The target is a Peptidase M15A C-terminal domain-containing protein from a hydrothermal vent metagenome.

Target sequence: MSLIFFKMDEFVCGCGCGRNEIDPGFVAILDKIRTTYYDRPLVVTSGYRCPEWDKKVGGKGNHPTGSAVDMLVSKGTNMYDFTQACFAMGIPRVIVYRDKPHIHIDTVADKPKGVFVL

Starting nanobody, numbered sequentially along the chain: QVQLQESGGGLVQPGGSLRLSCSASGSISSFYVVGWYRQALGKQRELVANIFDDGSIFYIDSVKGRFTISRDNAKNMVYLQMNSLKPEDTAVYFCNAYELTGSSIYGVEAYWGQGTQVTVSS

Here is the predicted structure of the unmutated complex.
């Protein structure tokens, strides 16, 4: 798949191990969101996480699947527009954080769909 | 190609204040988000504060009410005013920016300064 706005190396594990098992199909969805529905830059703050790194940062196993991403999106209008774009592409899970500047989205299998506040 | 340079770090007693500055070699009006990260010895780099191009500001809970981020687009400067400093604020502080419209049409470019040391000790 030819990506327009994302490079695969943006999703490499943040621990420095060099692993990147991000799902190419998931990245294609992110690229489509950016090209078709949400016309602003998207900064990836976390993509794939190796299992050890995910545990160390308090993760719940989403990012090791390669089907989850955290992105910098300002709260308010931009977050509304981004979330709307995610739903247009069938993204089932969105997590908003009180104490973090990013939003989490994922397509992890067998988890309840919804918008969650943590 | 943008270069970021921090200044204003130093040694201060608990309860003291410092103002960090970050100068940019290019126009900061093109940045989607600018901010400050910090890294304490033996720890991972962590976000401290961000200011987005729409004016939205984010602070982590441990600095909220004590630190103030601001930008001066005319002077290409980003500031972090740090008041009521605590020993846990001791770290190297890095200025960071993500380009809104850079030379790359396929991604968002990240720029980092070299860091400035802040030490808060009794």
């Amino acid at each position: 798949m030819s990506l327009i706005f994302f490079k695969m190396d943006e999703f490499v594990c943040g621990c420095g191990c060099g692993r990147n098992e991000i799902d190419p199909g998931f990245v294609a969805i992110l690229d489509k969101i950016r090209t078709t529905y949400y016309d602003r830059p998207l900064v990836v703050t976390s993509g794939y996480r190796c299992p050890e790194w995910d545990k160390k940062v308090g993760g719940k196993g989403n990012h090791p699947t390669g089907s989850a991403v955290d992105m910098l999106v300002s709260k308010g209008t931009n977050m509304y527009d981004f979330t709307q774009a995610c739903f247009a592409m069938g993204i089932p899970r969105v997590i908003v954080y009180r104490d973090k500047p990013h939003i989490h989205i994922d397509t992890v299998a067998d988890k309840p769909k919804g918008v969650f506040v943590l | 190609q943008v270069q970021l340079q921090e200044s204003g770090g130093g040694l201060v007693q608990p309860g003291g204040s410092l103002r960090l500055s970050c100068s940019a070699s290019g126009s900061i009006s093109s940045f989607y988000v600018v901010g400050w990260y910090r890294q304490a010895l033996g720890k991972q780099r962590e976000l401290v504060a961000n200011i987005f191009d729409d004016g939205s500001i984010f602070y982590i809970d441990s600095v909220k009410g004590r630190f103030t981020i601001s930008r001066d687009n005319a002077k290409n400067m980003v500031y972090l005013q740090m008041n009521s400093l605590k020993p846990e604020d001791t770290a190297v502080y890095f200025c960071n920016a993500y380009e809104l419209t850079g030379s790359s049409i396929y991604g968002v470019e990240a720029y980092w300064g070299q860091g400035t040391q802040v030490t808060v000790s009794s």

All structures and outcomes here were computed, and none was checked experimentally.

The first mutant combined F58Q and Y106V. Phe58 in CDR2 had rested against the target's Asp99, Lys100 and Pro101, while Tyr106 in CDR3 grazed its Ile4 and Lys7. Together, the mutations weakened predicted binding, so the starting design remained the baseline. No reliable pose emerged, though losing the ring against that loop was a plausible cost.

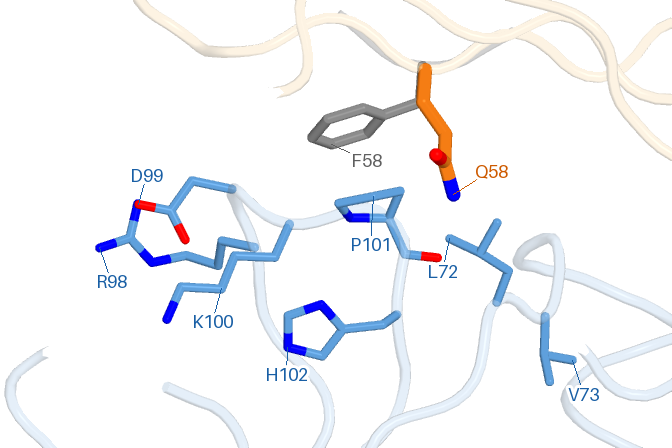
F58Q overlaid on the earlier pose near target Asp99, Lys100 and Pro101, with the old side chain gray, the new one orange and target residues blue. Only one of the repeated predictions is pictured each time, with dashes for its possible hydrogen bonds; a bond that most other predictions lack is treated as absent in the text.

Next came D53P, S104M and Y106I. Asp53 in CDR2 had a salt bridge to the target's Arg40, Ser104 had no consistent partner, and Tyr106 made only glancing contact. Honestly, this looked like a step backward in the prediction. The binder could not be placed confidently, perhaps because proline cannot pair with arginine and also constrains the backbone.

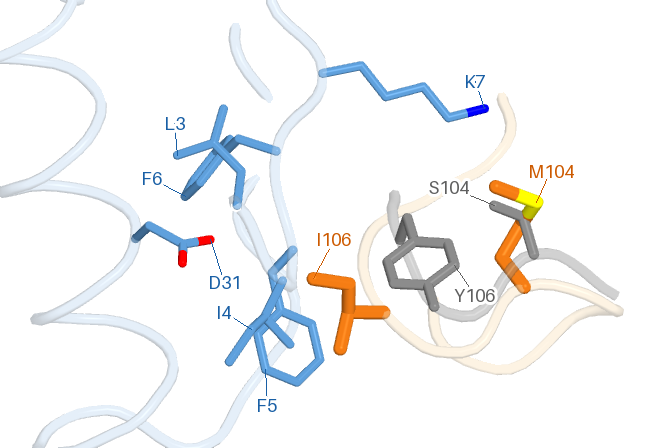
S104M and Y106I overlaid on the earlier pose near target Ile4, Phe5 and Lys7.

D53I, D54V and Y106I replaced that same tyrosine and salt-bridging aspartate, plus Asp54, which hydrogen-bonded to the target's Ser74. Basically, they pushed predicted binding downward. The pose was again uncertain, but hydrophobic side chains seemed a poor match for these polar partners.

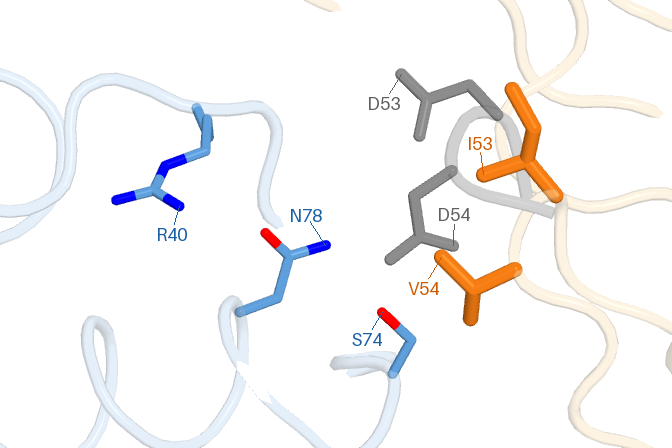
D53I and D54V near target Arg40, Ser74 and Asn78.

F52W and I105R changed a CDR2 ring lying against the target's Leu72 and Ser74, and a CDR3 residue brushing its Ile4. This mutant was predicted to associate more readily and became the baseline. Trp52 packed against Ser74, and Arg105 skimmed Ile4 and Phe5. The binder's Asp54 traded its Ser74 hydrogen bond for a salt bridge to target Arg40, and its Tyr32 gained a hydrogen bond to the backbone of target Pro41. Those indirect changes may have helped, though neither mutation could be credited alone.

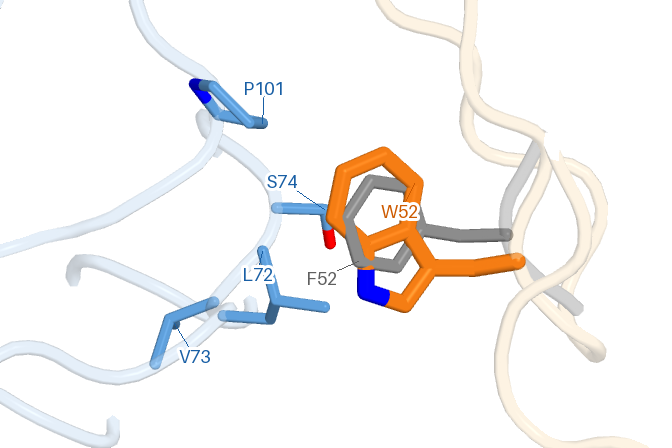
F52W near target Leu72, Val73 and Ser74.

The next mutant carried D54Q, S104V and R105W. Asp54 had been pairing with the target's Arg40 and hydrogen-bonding to its Asn78, while Ser104 and Arg105 lightly touched the target's N-terminal stretch. With these made, predicted binding went down sharply. There was no dependable pose, but removing the charge facing Arg40 was one suspect.

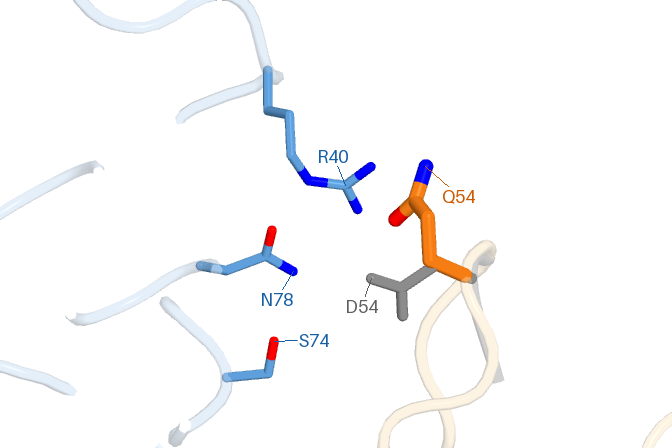
D54Q overlaid on the earlier pose near target Arg40, Ser74 and Asn78.

D53N and S56N altered the Asp53 bridge to target Arg40 and a CDR2 serine just reaching target Ser74 and Asn78. Predicted binding afterward was much weaker, with no settled pose. Asparagine keeps aspartate's shape without its charge, which suggested the charge mattered, although S56N could have contributed.

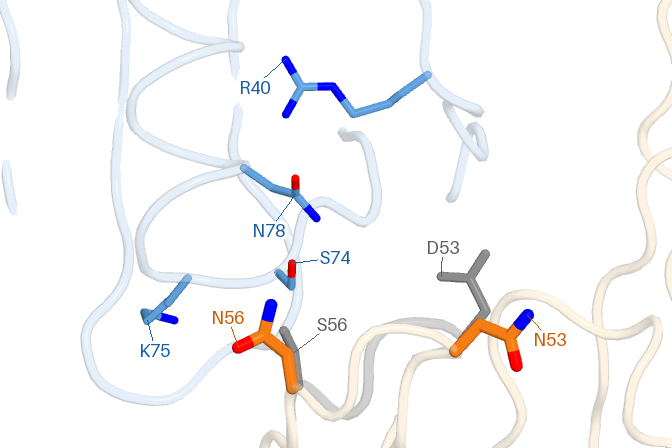
D53N and S56N near target Arg40, Ser74 and Asn78.

Y98L was tried alone, on a CDR3 tyrosine that sat against the target's Val43 and Leu72. It strengthened predicted binding and was carried forward. Leu98 itself only grazed Leu72, but the binder's Trp52 now packed against that leucine, and its Asp54 against target Arg40. The smaller side chain may have let CDR2 settle closer.

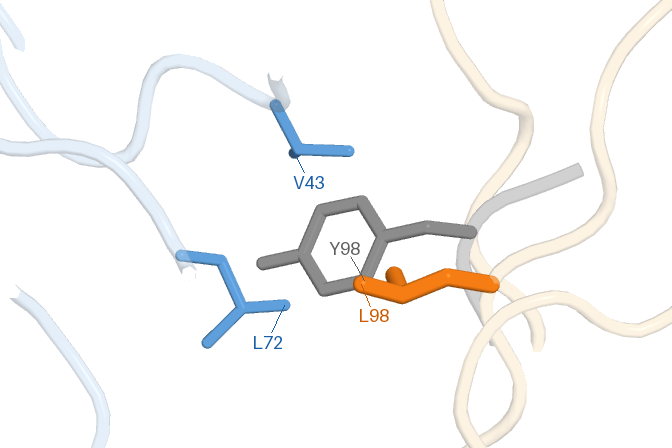
Y98L near target Val43 and Leu72.

Then came N50W, D53Q and V108Y. Asn50 had brushed the target's Leu72 and Pro101, Asp53 bridged to its Arg40, and Val108 rested on its Val43. Honestly, the modelled result looked like a setback. Trp50 packed against Leu72 and Pro101, and Tyr108 kept the Val43 contact, but Gln53 found no steady partner. The binder's Val33 and Trp52 also came off Leu72, so the added bulk apparently did not repay what was lost.

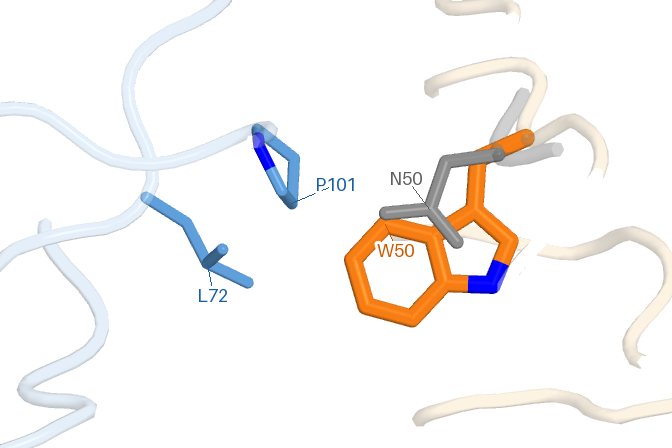
N50W near target Leu72 and Pro101.

S56D, F58W and L98Y changed a serine now hydrogen-bonded to target Ser74, the ring against target Asp99 through Pro101, and the leucine grazing target Leu72. Basically, they drove predicted binding far downward. No trustworthy pose came out, so contacts could not identify the cause.

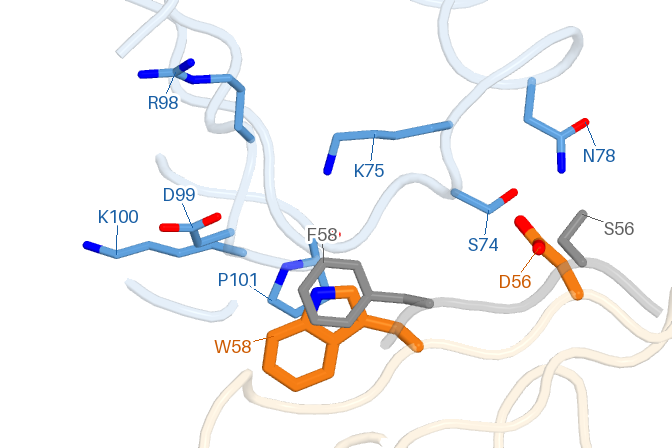
S56D and F58W near target Ser74, Asn78, Lys100 and Pro101.

D53E and S56G lengthened the acid paired with target Arg40 and removed the hydroxyl bonded to target Ser74. This mutant was expected to associate far less readily than the baseline. Neither new residue held a consistent contact, and the binder's Asp54 lost its Arg40 bridge too. Charge alone was evidently not enough to rescue this pair, perhaps because aspartate's shorter reach also mattered.

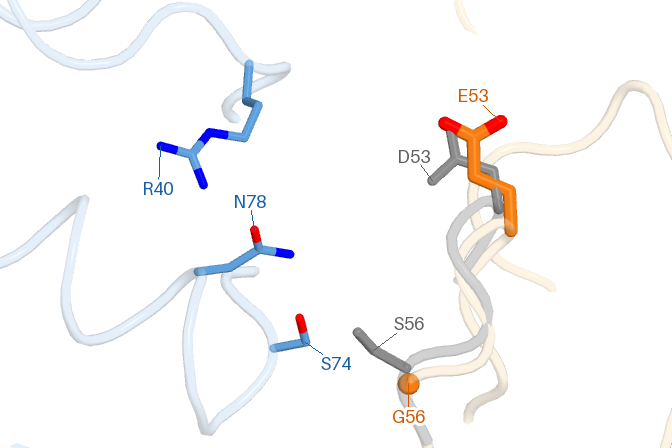
D53E and S56G near target Arg40, Ser74 and Asn78.

D54Y and S56L replaced the aspartate engaging target Arg40 and Asn78 and the serine bonded to target Ser74. Once both were made, computed binding fell steeply. The pose was unresolved, but bulky, uncharged residues probably suited this polar patch badly.

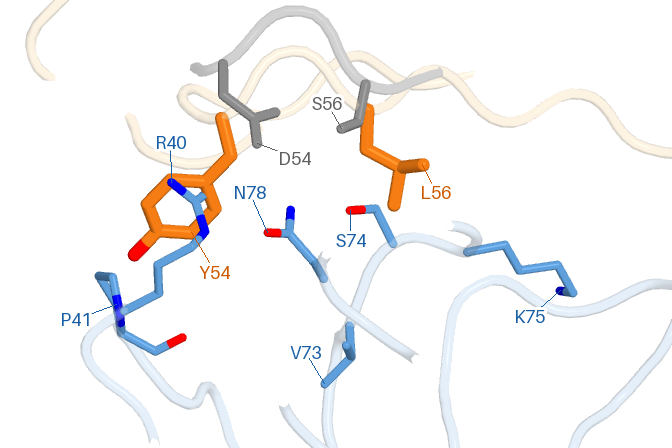
D54Y and S56L overlaid on the earlier pose near target Arg40, Ser74 and Asn78.

S56D and L98Y returned, this time with G107P. Ser56 had bonded to the target's Ser74, Leu98 had skimmed its Leu72, and Gly107 in CDR3 had just reached its Glu10. Predicted binding was stronger, and this became the baseline. Asp56 hydrogen-bonded to target Ser74 and Asn78, Tyr98 rested on Val43, and Pro107 packed along Pro41, Leu42 and Val43. Proline may have stiffened the loop while adding nonpolar surface. Since the other two mutations had fared badly alongside F58W, either that tryptophan was costly, the proline was helpful, or both.

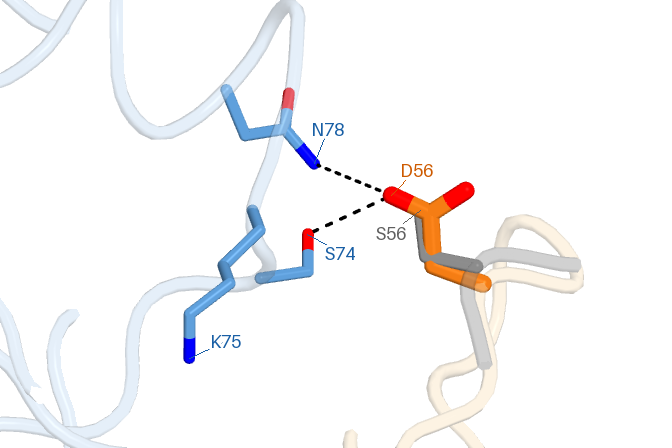
S56D near target Ser74, Lys75 and Asn78.

F58D, on its own, swapped out the ring lying against the target's Asp99, Lys100 and Pro101. It weakened predicted binding. Asp58 instead touched target Ser74 and hydrogen-bonded to the backbone of Lys75, while the binder's Arg105 and Tyr106 lost packing against target Ile4 and Phe5. A small acid apparently could not replace phenylalanine's fit against the loop.

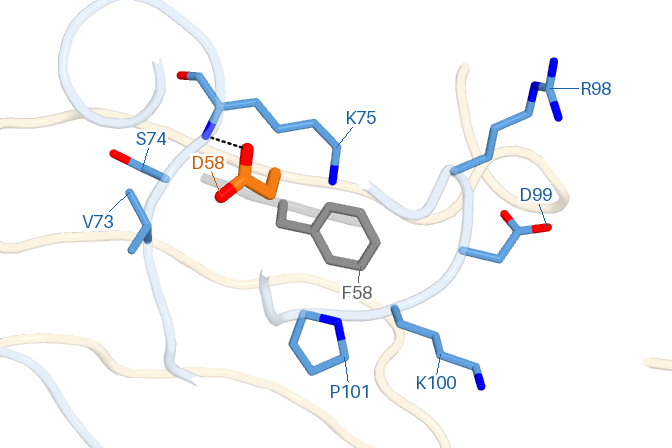
F58D near target Ser74, Lys75 and Asp99 through Pro101.

D56P and Y98H changed the aspartate bonded to target Ser74 and Asn78 and the tyrosine on target Val43. Honestly, the prediction looked like a big step backward. His98 still met Val43 and Pro56 still touched Ser74, but the hydrogen bonds from position 56 were gone, and the binder's Pro107 left target Pro41. Lost polar anchoring probably contributed, as might the more polar ring at 98.

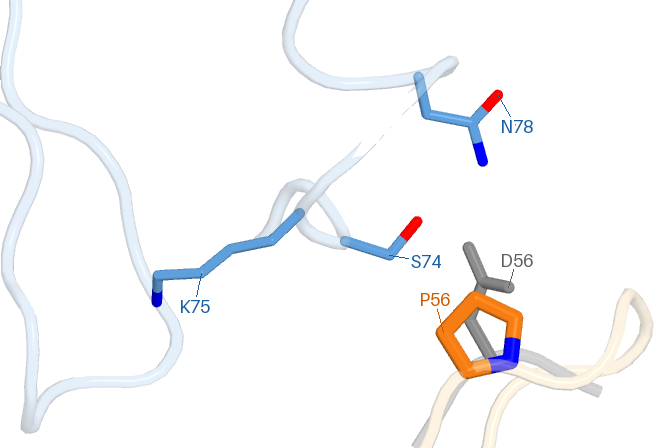
D56P near target Ser74, Lys75 and Asn78.

N50Y, W52K and Y98H altered an asparagine brushing target Leu72 and Pro101, the tryptophan on target Ser74, and the tyrosine on target Val43. Basically, they sent predicted binding a long way down, leaving no credible pose. Replacing a broad ring with a flexible, charged lysine near the target's Leu72 was one possible reason.

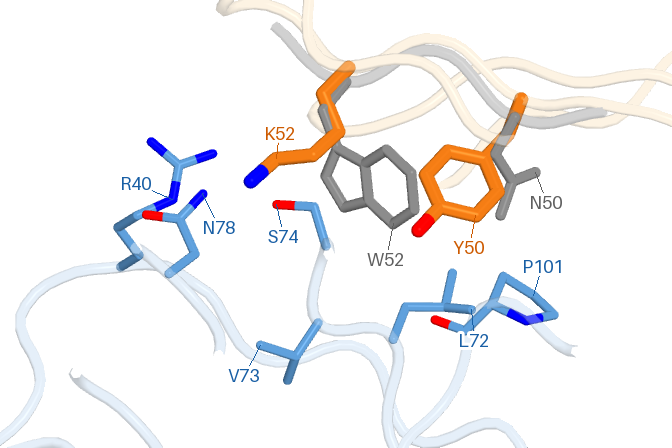
N50Y and W52K overlaid on the earlier pose near target Leu72, Ser74 and Pro101.

Y32F, Y98E and Y106F replaced three tyrosines. Tyr32 in CDR1 had packed on target Arg40, Pro41 and Val43, hydrogen-bonding to Arg40 and the Pro41 backbone. Tyr98 lay on Val43, and Tyr106 lay on target Phe5 and Lys7, hydrogen-bonding to the lysine. The mutant was predicted to associate much less readily. Without a firm pose the cause stayed unclear, though putting a charge against Val43 seemed unfavorable.

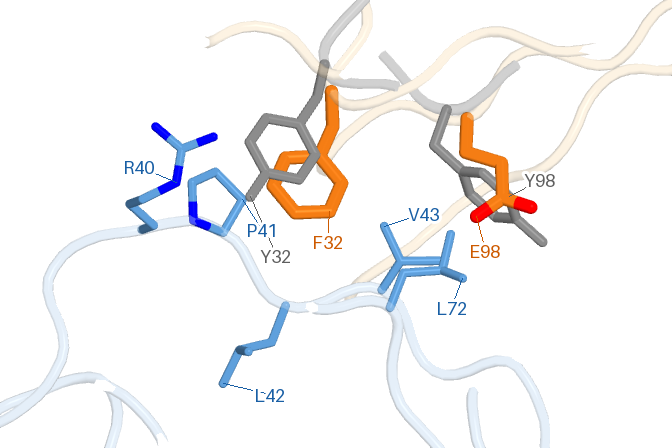
Y32F and Y98E overlaid on the earlier pose near target Arg40, Pro41 and Val43.

Y32M, G102D and Y106R changed those same tyrosines at 32 and 106, along with a CDR3 glycine that had no regular partner. With these in place, predicted binding went up, and the mutant became the baseline. The pose shifted. Met32 packed on target Arg40 and Pro41, Asp102 grazed Asp39, and Arg106 skimmed Ile4 and Phe5. The binder's Gln44 and Trp52 gained packing on target Trp53 and Val73, respectively, while its Asp54 exchanged the Arg40 bridge for a hydrogen bond to Ser74. The new residues' own contacts did not explain the gain, which may have come from the repositioning.

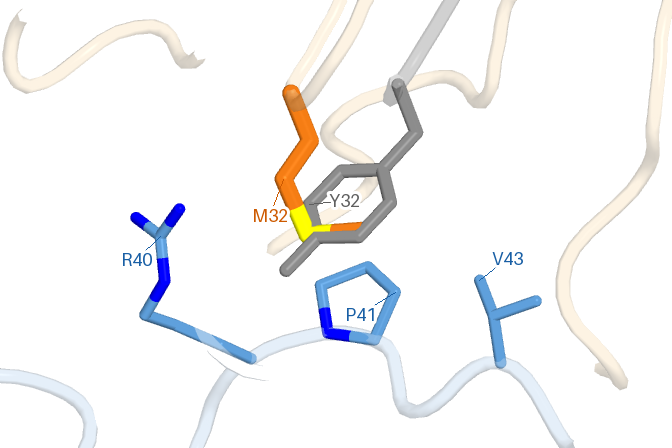
Y32M near target Arg40, Pro41 and Val43.

That last mutant was the best overall, with a confidently modelled interface and far better predicted binding than the start. It carried Y32M, F52W, S56D, G102D, I105R, Y106R and G107P, with Tyr98 restored.

Final sequence: QVQLQESGGGLVQPGGSLRLSCSASGSISSFMVVGWYRQALGKQRELVANIWDDGDIFYIDSVKGRFTISRDNAKNMVYLQMNSLKPEDTAVYFCNAYELTDSSRRPVEAYWGQGTQVTVSS

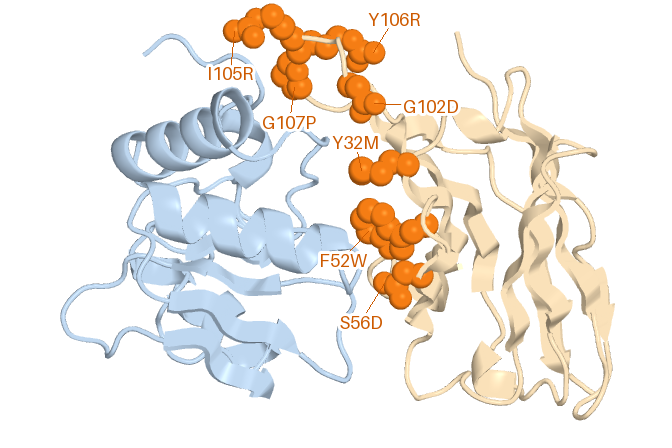
The final complex, with the target pale blue, the binder pale orange and side chains that differ from the start as orange spheres.

For this target, the predictions favored an acidic CDR2 flanked by aromatic packing. That meant Asp53 paired with the target's Arg40, and Asp54 and Asp56 facing its Ser74, Lys75 and Asn78 patch. Every mutant that replaced Asp53 or Asp54 fared worse, although all carried other mutations too. Trp52 covered target Leu72 through Ser74, and Phe58 lay against target Asp99 through Pro101, with framework Leu47 also on that proline.

Elsewhere, the models favored largely nonpolar contact with the target's Pro41 and Val43, supplied by the binder's Met32, Tyr98, Leu100 and Val108. Leucine also served at 98, and the tyrosine hydrogen bonds at 32 and 106 proved dispensable in the shifted pose. Arg105 and Pro107 ended up against the target's N-terminal stretch from Ile4 to Lys7.

The clearest thing to avoid was a small acid in place of Phe58. On evidence from combined mutations, the predictions also disfavored replacing Asp53, even with glutamate, putting hydrophobic residues at 54 or 56, adding large rings at 50, and using histidine or glutamate at 98.